# Nanobody variants against a Pseudomonadota phage protein

The target was a phage protein from Pseudomonadota.

Target sequence: MSIVRKGVVVTGEYSGWKIVVVGDHDGDTGGYYLYLKKSDTEGFDYWFEHEAELQAQLFDFEVEWIAY

Starting nanobody, numbered sequentially along the chain: QVQLQESGGGLVQPGGSLRLSCAASGFTIRRGATNWVRQAPGEGREWVSSISASEEFTYYADSVKGRFTIARDNVKNTLYLLMDSLKSDDTAVYYCARGTGHEYRNLELYDSWGQGTQVTVSS

The predicted pose of the binder on its target:
């Protein structure tokens, strides 16, 4: 799995949480994970088969993405 | 089609241990959060424990913390609940369920449920 994007949620209930998109193209699932992390041990994730579903979920969050 | 089948329930004395299993078919267990829920006679359903799709996050109800462990075997496509130090209050039907959202404790967001396995803790 490889990280595709990282950022911070800037509004709402999850403001200040880290958000990470990870591709699993060569892994067990072949899709994408979306992580929302308050800390290394507190957060949640989603799995999506297709990028379109991932993008639809991302619209629920206002994110300041890290430019790099 | 998604199917979940619990097993491993039974009668146990207080202080005893059980391991519940939930065999999943119709989806790869790594593709969704999976959860344990219980229902005691005459009561509503109570969330017990959850494991996230990636396995990075595990959560437990306060009533079971330190006694129960959620785990899964991705090769066998199976979810487990390891229950130690069982009490009479743990008597219930235990269900496994697949979550569809990030609010894993919100049972209304679960899209697939098993049929349940009975756990009875009595002396």
């Amino acid at each position: 799995m490889s990280i595709v994007r990282k950022g911070v949620v800037v509004t709402g209930e999850y403001s200040g949480w880290k958000i990470v998109v990870v591709g699993d193209h060569d892994g067990d699932t072949g899709g994408y994970y979306l992580y929302l992390k308050k800390s290394d041990t507190e957060g949640f994730d989603y799995w999506f088969e297709h990028e379109a579903e991932l993008q639809a979920q991302l619209f629920d969050f206002e994110v300041e993405w890290i430019a790099y | 089609q998604v199917q979940l089948q619990e097993s491993g329930g039974g009668l146990v004395q207080p202080g005893g241990s059980l391991r519940l299993s939930c065999a999943a078919s119709g989806f790869t267990i790594r593709r969704g959060a999976t959860n344990w829920v219980r229902q005691a006679p005459g009561e509503g359903r109570e969330w017990v424990s959850s494991i996230s799709a990636s396995e990075e996050f595990t959560y437990y109800a306060d009533s079971v913390k330190g006694r129960f462990t959620i785990a899964r075997d991705n090769v066998k496509n199976t979810l487990y609940l390891l229950m130690d130090s069982l009490k009479s209050d743990d008597t219930a039907v235990y269900y496994c369920a697949r979550g569809t959202g990030h609010e894993y404790r919100n049972l209304e967001l679960y899209d697939s449920w098993g049929q349940g396995t009975q756990v009875t803790v009595s002396s």

All structures and mutation effects described here were inferred from computational predictions rather than measured.

## CDR1 and the target's Thr29, Asp45 and Trp47

R31Q left predicted affinity about the same. In the starting design, Arg31 of CDR1 hydrogen-bonded to the backbone of target Thr29 and rested against target Trp47. Glutamine kept only the tryptophan contact, which suggested that the hydrogen bond was dispensable. The starting design remained the parent.

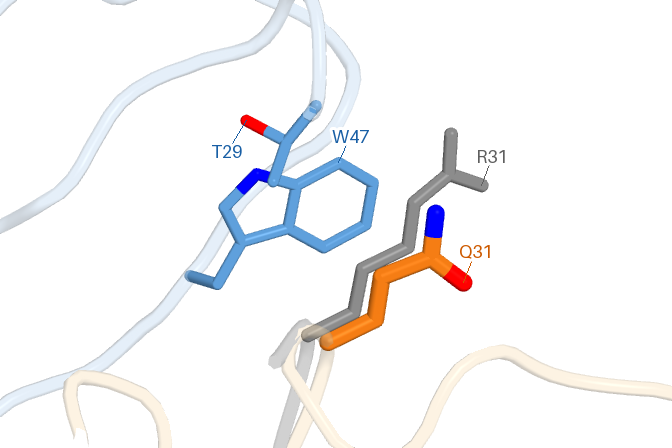
R31Q beside target Thr29 and Trp47, with the old side chain in gray, the new one in orange and target residues in blue. Each close-up shows one of several predicted models, with close polar atoms joined by dashes; only those that persist from model to model count as bonds in the text.

A33Y came out far ahead in the prediction and became the parent. Ala33 of CDR1 had made no lasting contact, whereas tyrosine reached the backbone of target Asp45 and hydrogen-bonded to it. This link to a target strand apparently outweighed losses in CDR3, where His102 gave up its contact with target Tyr14 and its hydrogen bond to target Tyr46.

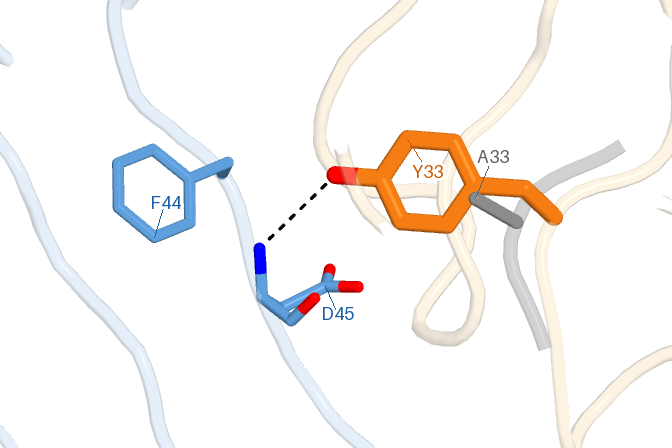
A33Y with target Phe44 and Asp45.

## CDR2 around the target's Asp45

S52R was expected to reduce affinity greatly. Ser52 of CDR2 had hydrogen-bonded to target Asp45, but with arginine the binder could not be placed reliably. Although arginine complements an aspartate in charge, it may have been too long for a site that a serine could already span.

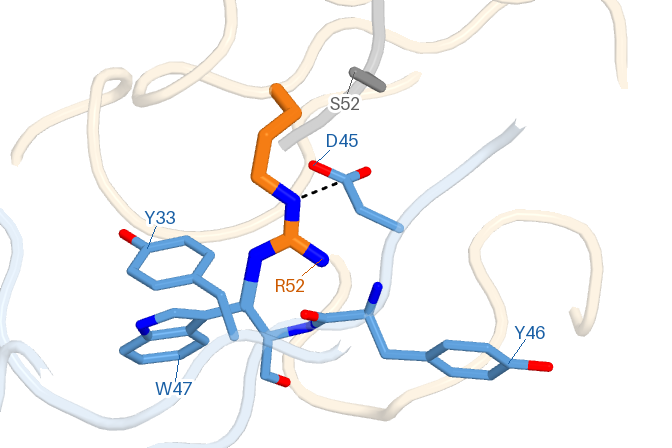
S52R with target Tyr33, Asp45, Tyr46 and Trp47.

S54T fell behind the parent in the prediction. Binder Ser54 lay against target Tyr33 and Tyr35 and hydrogen-bonded to target Asp45 through its backbone and side chain. Threonine preserved all this and added packing against Asp45, while binder His102 regained its bond to target Tyr46. The contacts did not explain the setback, though the extra methyl group may have fitted poorly.

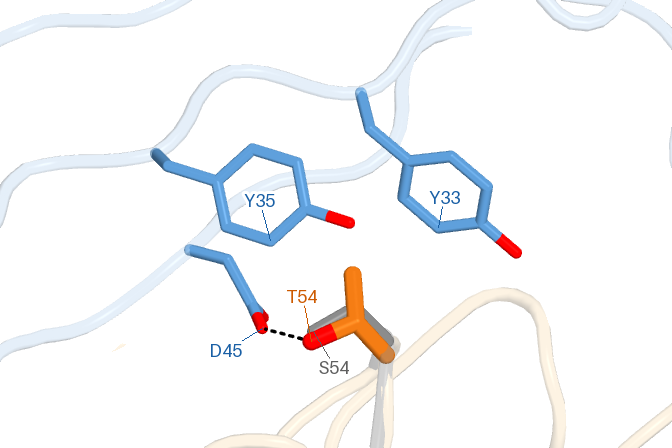
S54T with target Tyr33, Tyr35 and Asp45.

## CDR1 along the target's Asp28–Thr29 loop

For R31M, the prediction was reduced affinity. Methionine lay against target Thr29 and Trp47 without arginine's hydrogen bond to the Thr29 backbone. Glutamine had lost that bond at no evident cost, so a more plausible cause lay next door, where binder Arg30 stopped packing against target Asp28.

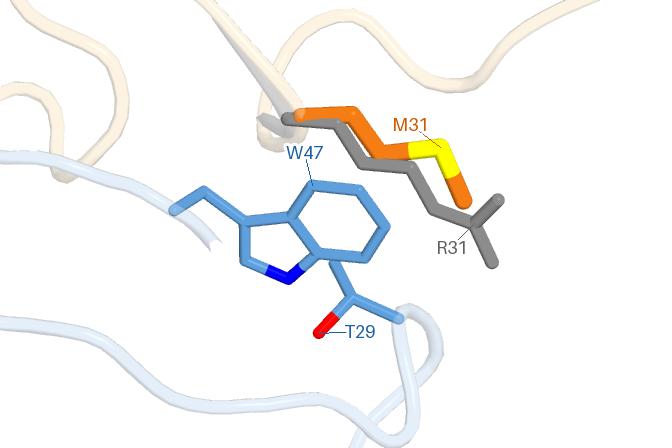
R31M with target Thr29 and Trp47.

T28N was expected to enhance affinity and was carried forward alongside A33Y. Binder Thr28 had no consistent partner, while asparagine hydrogen-bonded to target Asp28. Its amide reaches farther than a threonine hydroxyl and can donate to a carboxylate, which probably suited this acidic loop.

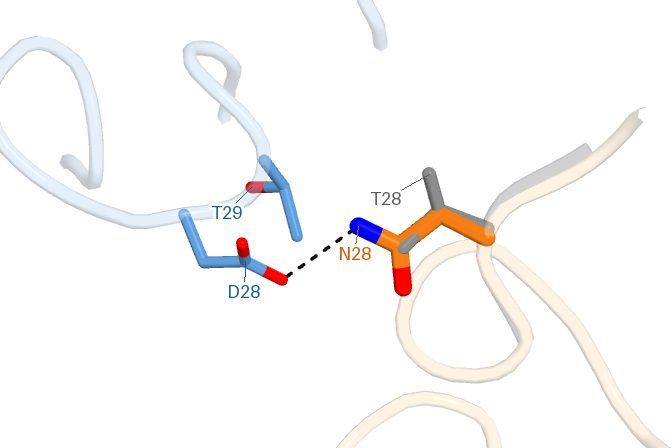
T28N with target Asp28 and Thr29.

## The target's backbone at Gly43 and Asp45

The Y59Q design came out behind the new parent in the prediction. Tyr59 of CDR2 had hydrogen-bonded to the backbone of target Gly43, which glutamine only grazed. Binder Tyr33 also lost its bond to the backbone of target Asp45, suggesting that the tyrosines helped to position the binder on this strand together.

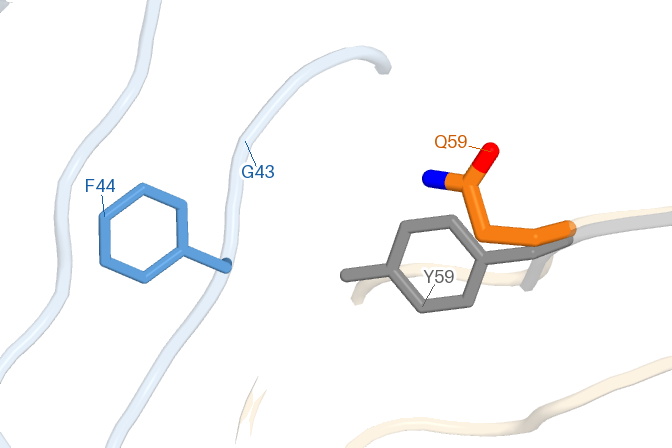
Y59Q with target Gly43 and Phe44.

Y33K brought a large drop in expected affinity. The binder tyrosine's bond to the backbone of target Asp45 disappeared, and lysine found no stable contact, although binder His102 recovered a hydrogen bond to target Tyr14. A flexible, charged donor seemed a poor substitute for a hydroxyl held on a rigid ring.

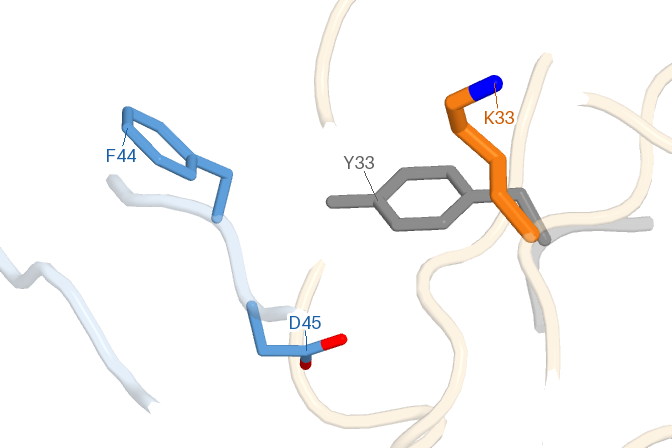
Y33K with target Phe44 and Asp45.

Y33F finished far behind the parent in the prediction. Phenylalanine settled against target Phe44 but could not hydrogen-bond to the backbone of target Asp45. Because this mutation removed only the hydroxyl, it gave the clearest evidence that binder Tyr33 contributed through its polar tip as well as any packing by its ring.

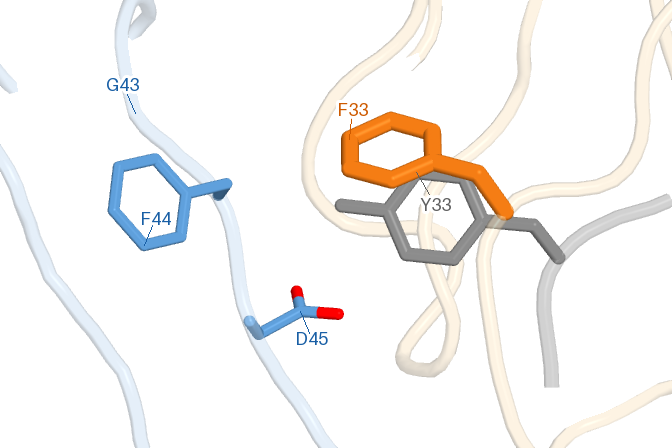
Y33F with target Gly43, Phe44 and Asp45.

## The target's aromatic residues Phe44, Tyr46 and Trp47

With R31V, expected affinity was essentially unchanged, and the parent kept arginine. Valine maintained the packing against target Thr29 and Trp47 while dropping the hydrogen bond to the Thr29 backbone. That bond again appeared optional. Methionine had touched the same residues and fared worse, so these contacts alone did not decide which side chains were tolerated.

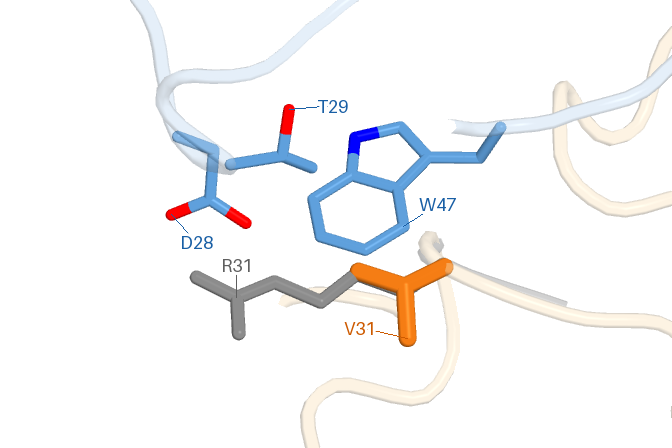
R31V with target Asp28, Thr29 and Trp47.

H102F was predicted to reduce affinity. In the parent, His102 of CDR3 lay against target Phe44 and Tyr46. Phenylalanine met target Asp45 and Tyr46 instead, and binder Tyr33 gained packing against Asp45. Exchanging an aromatic neighbour for an acidic one may have been unfavorable, as may losing histidine's capacity for hydrogen bonding.

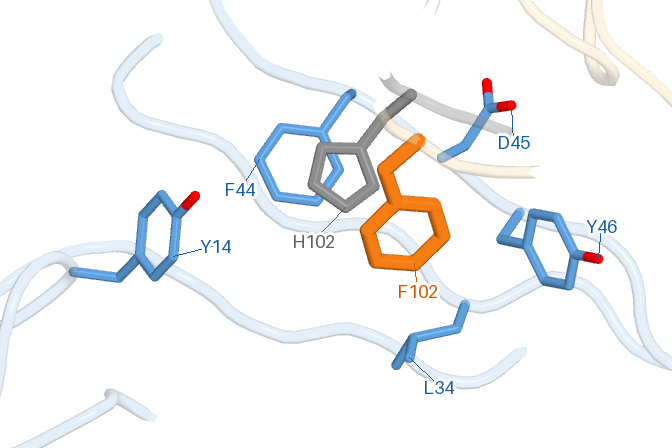
H102F with target Tyr14, Leu34, Phe44, Asp45 and Tyr46.

## The CDR2 turn against the target's strands

The prediction put S54E far behind the parent. Glutamate retained serine's packing against target Tyr33 and Tyr35 and its backbone bond to target Asp45, and it also reached target Met1, but the side-chain bond to Asp45 was gone. The binder shifted: its Ser52 lost the bond to Asp45, its Arg30 stopped packing against target Asp28, and its Glu55 took over from Glu56 against target Tyr35. A longer, negative side chain beside Asp45 probably caused both crowding and repulsion.

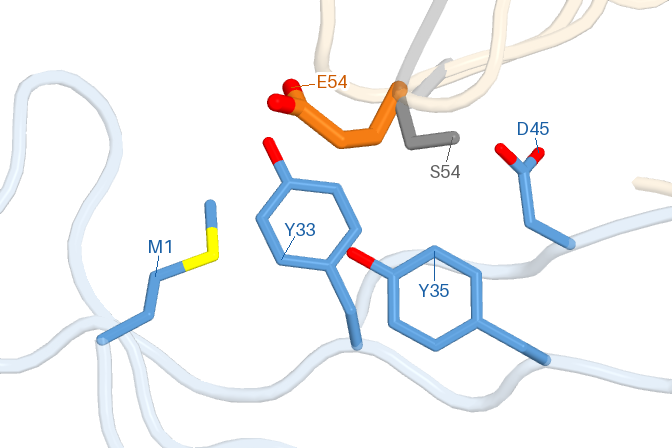
S54E with target Met1, Tyr33, Tyr35 and Asp45.

S54A lowered expected affinity. Alanine sat against target Tyr33, Tyr35 and Asp45 and kept the backbone hydrogen bond, but it had no hydroxyl to offer the aspartate. Binder Phe57 also lost contact with Asp45. Taken with the threonine and glutamate designs, this suggested that position 54 needed both a hydroxyl and minimal bulk.

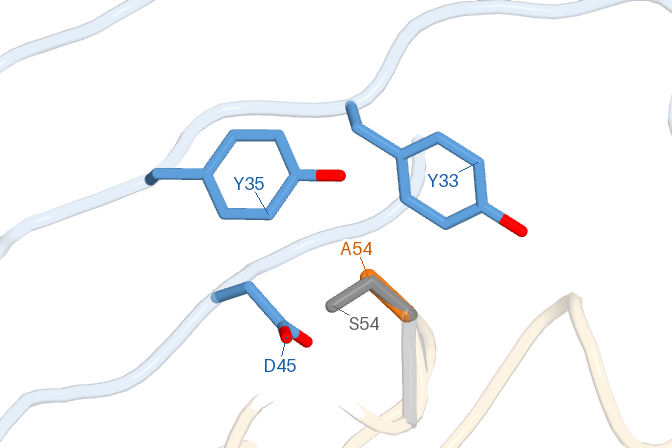
S54A with target Tyr33, Tyr35 and Asp45.

E55G came out ahead in the prediction and joined T28N+A33Y in the parent. Binder Glu55 had only brushed target Asp45, and glycine did the same, so direct contacts offered no explanation. Removing a negative charge near the aspartate may have helped, or glycine may have eased the backbone through the CDR2 turn.

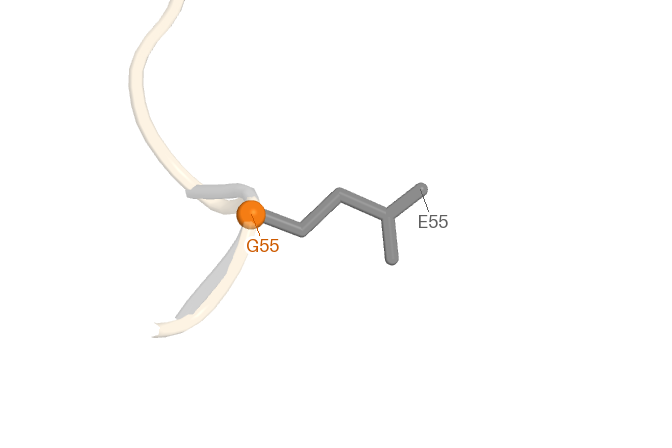
E55G, with no target residue close enough to be drawn.

A53Y was expected to reduce affinity sharply. Binder Ala53 nestled against target Tyr33 and hydrogen-bonded through its backbone to target Asp45. Tyrosine kept these contacts and added packing against target Asp45, Tyr46 and Trp47. The wider contact did not account for the decline, unless it reflected a large ring forced into a space suited to a methyl group.

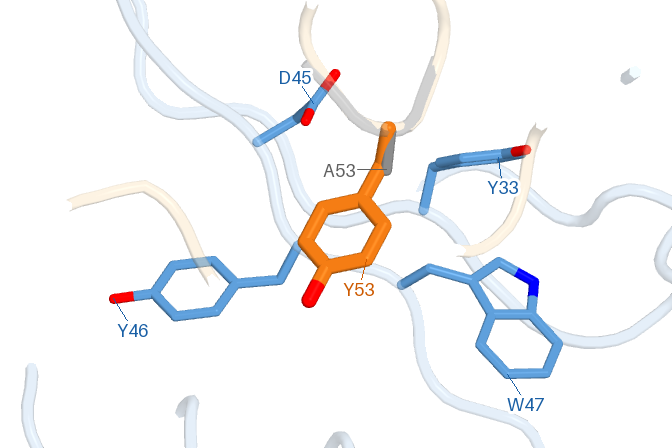
A53Y with target Tyr33, Asp45, Tyr46 and Trp47.

E56L ran about level with the parent in the prediction and was not retained. Binder Glu56 had rested on target Tyr35 and formed a salt bridge with target Lys37, whereas leucine kept only the packing. The salt bridge may have contributed little, or a more hydrophobic contact with the ring may have offset its loss.

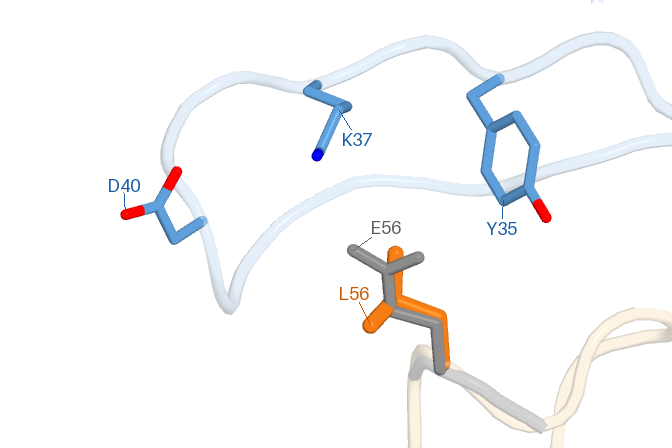
E56L with target Tyr35, Lys37 and Asp40.

Predicted affinity fell steeply with S52M. Methionine traded the serine's hydrogen bond to target Asp45 for packing against target Phe44, and binder Phe57 lost its contact with Asp45. As with arginine, a long side chain seemed unable to replace a small hydrogen-bond donor here.

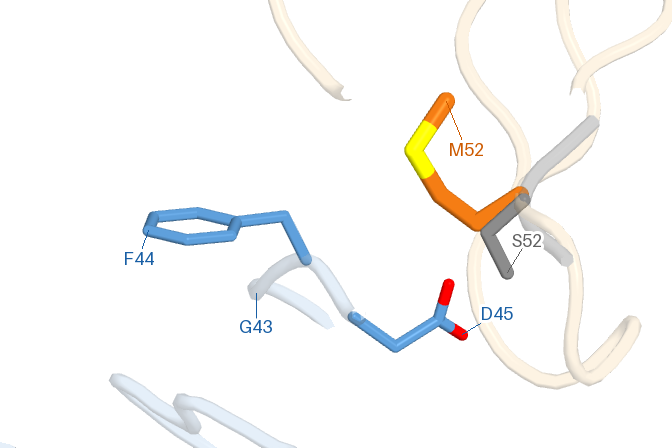
S52M with target Gly43, Phe44 and Asp45.

A53E came out far behind in the prediction. Glutamate kept the backbone bond to target Asp45, touched target Tyr46 and hydrogen-bonded to the backbone of target Trp47, but lost alanine's packing against target Tyr33. CDR1 was disturbed too: Arg30 gained contact with target Thr29 but lost its backbone bond to target Tyr33, and Arg31 let go of Thr29. Since tyrosine had also fared badly, excess size was the likely shared problem, perhaps compounded here by negative charge.

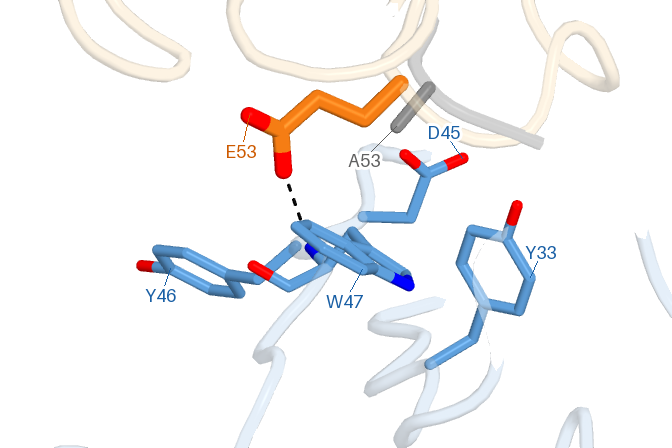
A53E with target Tyr33, Asp45, Tyr46 and Trp47.

## The whole interface

The best design overall was T28N+A33Y+E55G. It came out far ahead of the starting nanobody in the prediction, and its interface was modelled with confidence.

Final sequence: QVQLQESGGGLVQPGGSLRLSCAASGFNIRRGYTNWVRQAPGEGREWVSSISASGEFTYYADSVKGRFTIARDNVKNTLYLLMDSLKSDDTAVYYCARGTGHEYRNLELYDSWGQGTQVTVSS

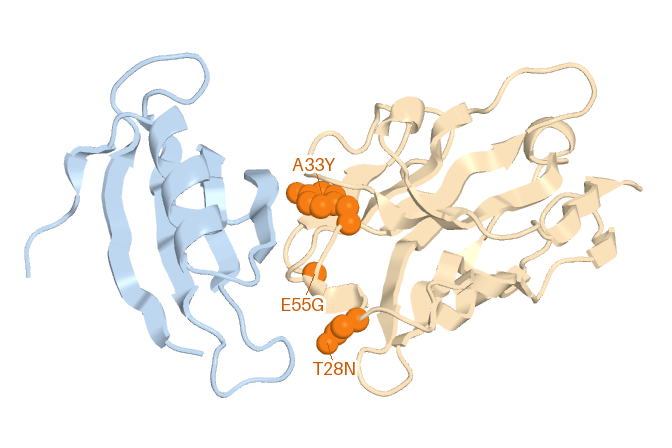
The final complex, with the target in pale blue, the binder in pale orange and the side chains changed by T28N+A33Y+E55G as orange spheres.

The predictions favored a binder anchored by hydrogen bonds to the target strand around Gly43 and Asp45. This called for tyrosines at binder positions 33 and 59 to reach the target's backbone, with the hydroxyl especially important at 33. It also called for a compact Ser52–Ala53–Ser54 segment around target Asp45. Binder Asn28 was preferred opposite target Asp28, as were glycine over glutamate at 55 and histidine over phenylalanine at 102.

Binder Arg30 formed a salt bridge with target Asp28, and binder Phe57 lay along target Lys37 and Thr41 through Asp45, but neither was mutated, so their importance remained untested. Binder position 31 tolerated glutamine or valine, though not methionine, and position 56 tolerated leucine.

The predictions argued against enlarging binder residues 52 to 54, placing an acid at 53 or 54, or giving up the hydroxyl-bearing residues at 33, 52, 54 and 59. Extra packing did not make up for such changes in any design where it appeared.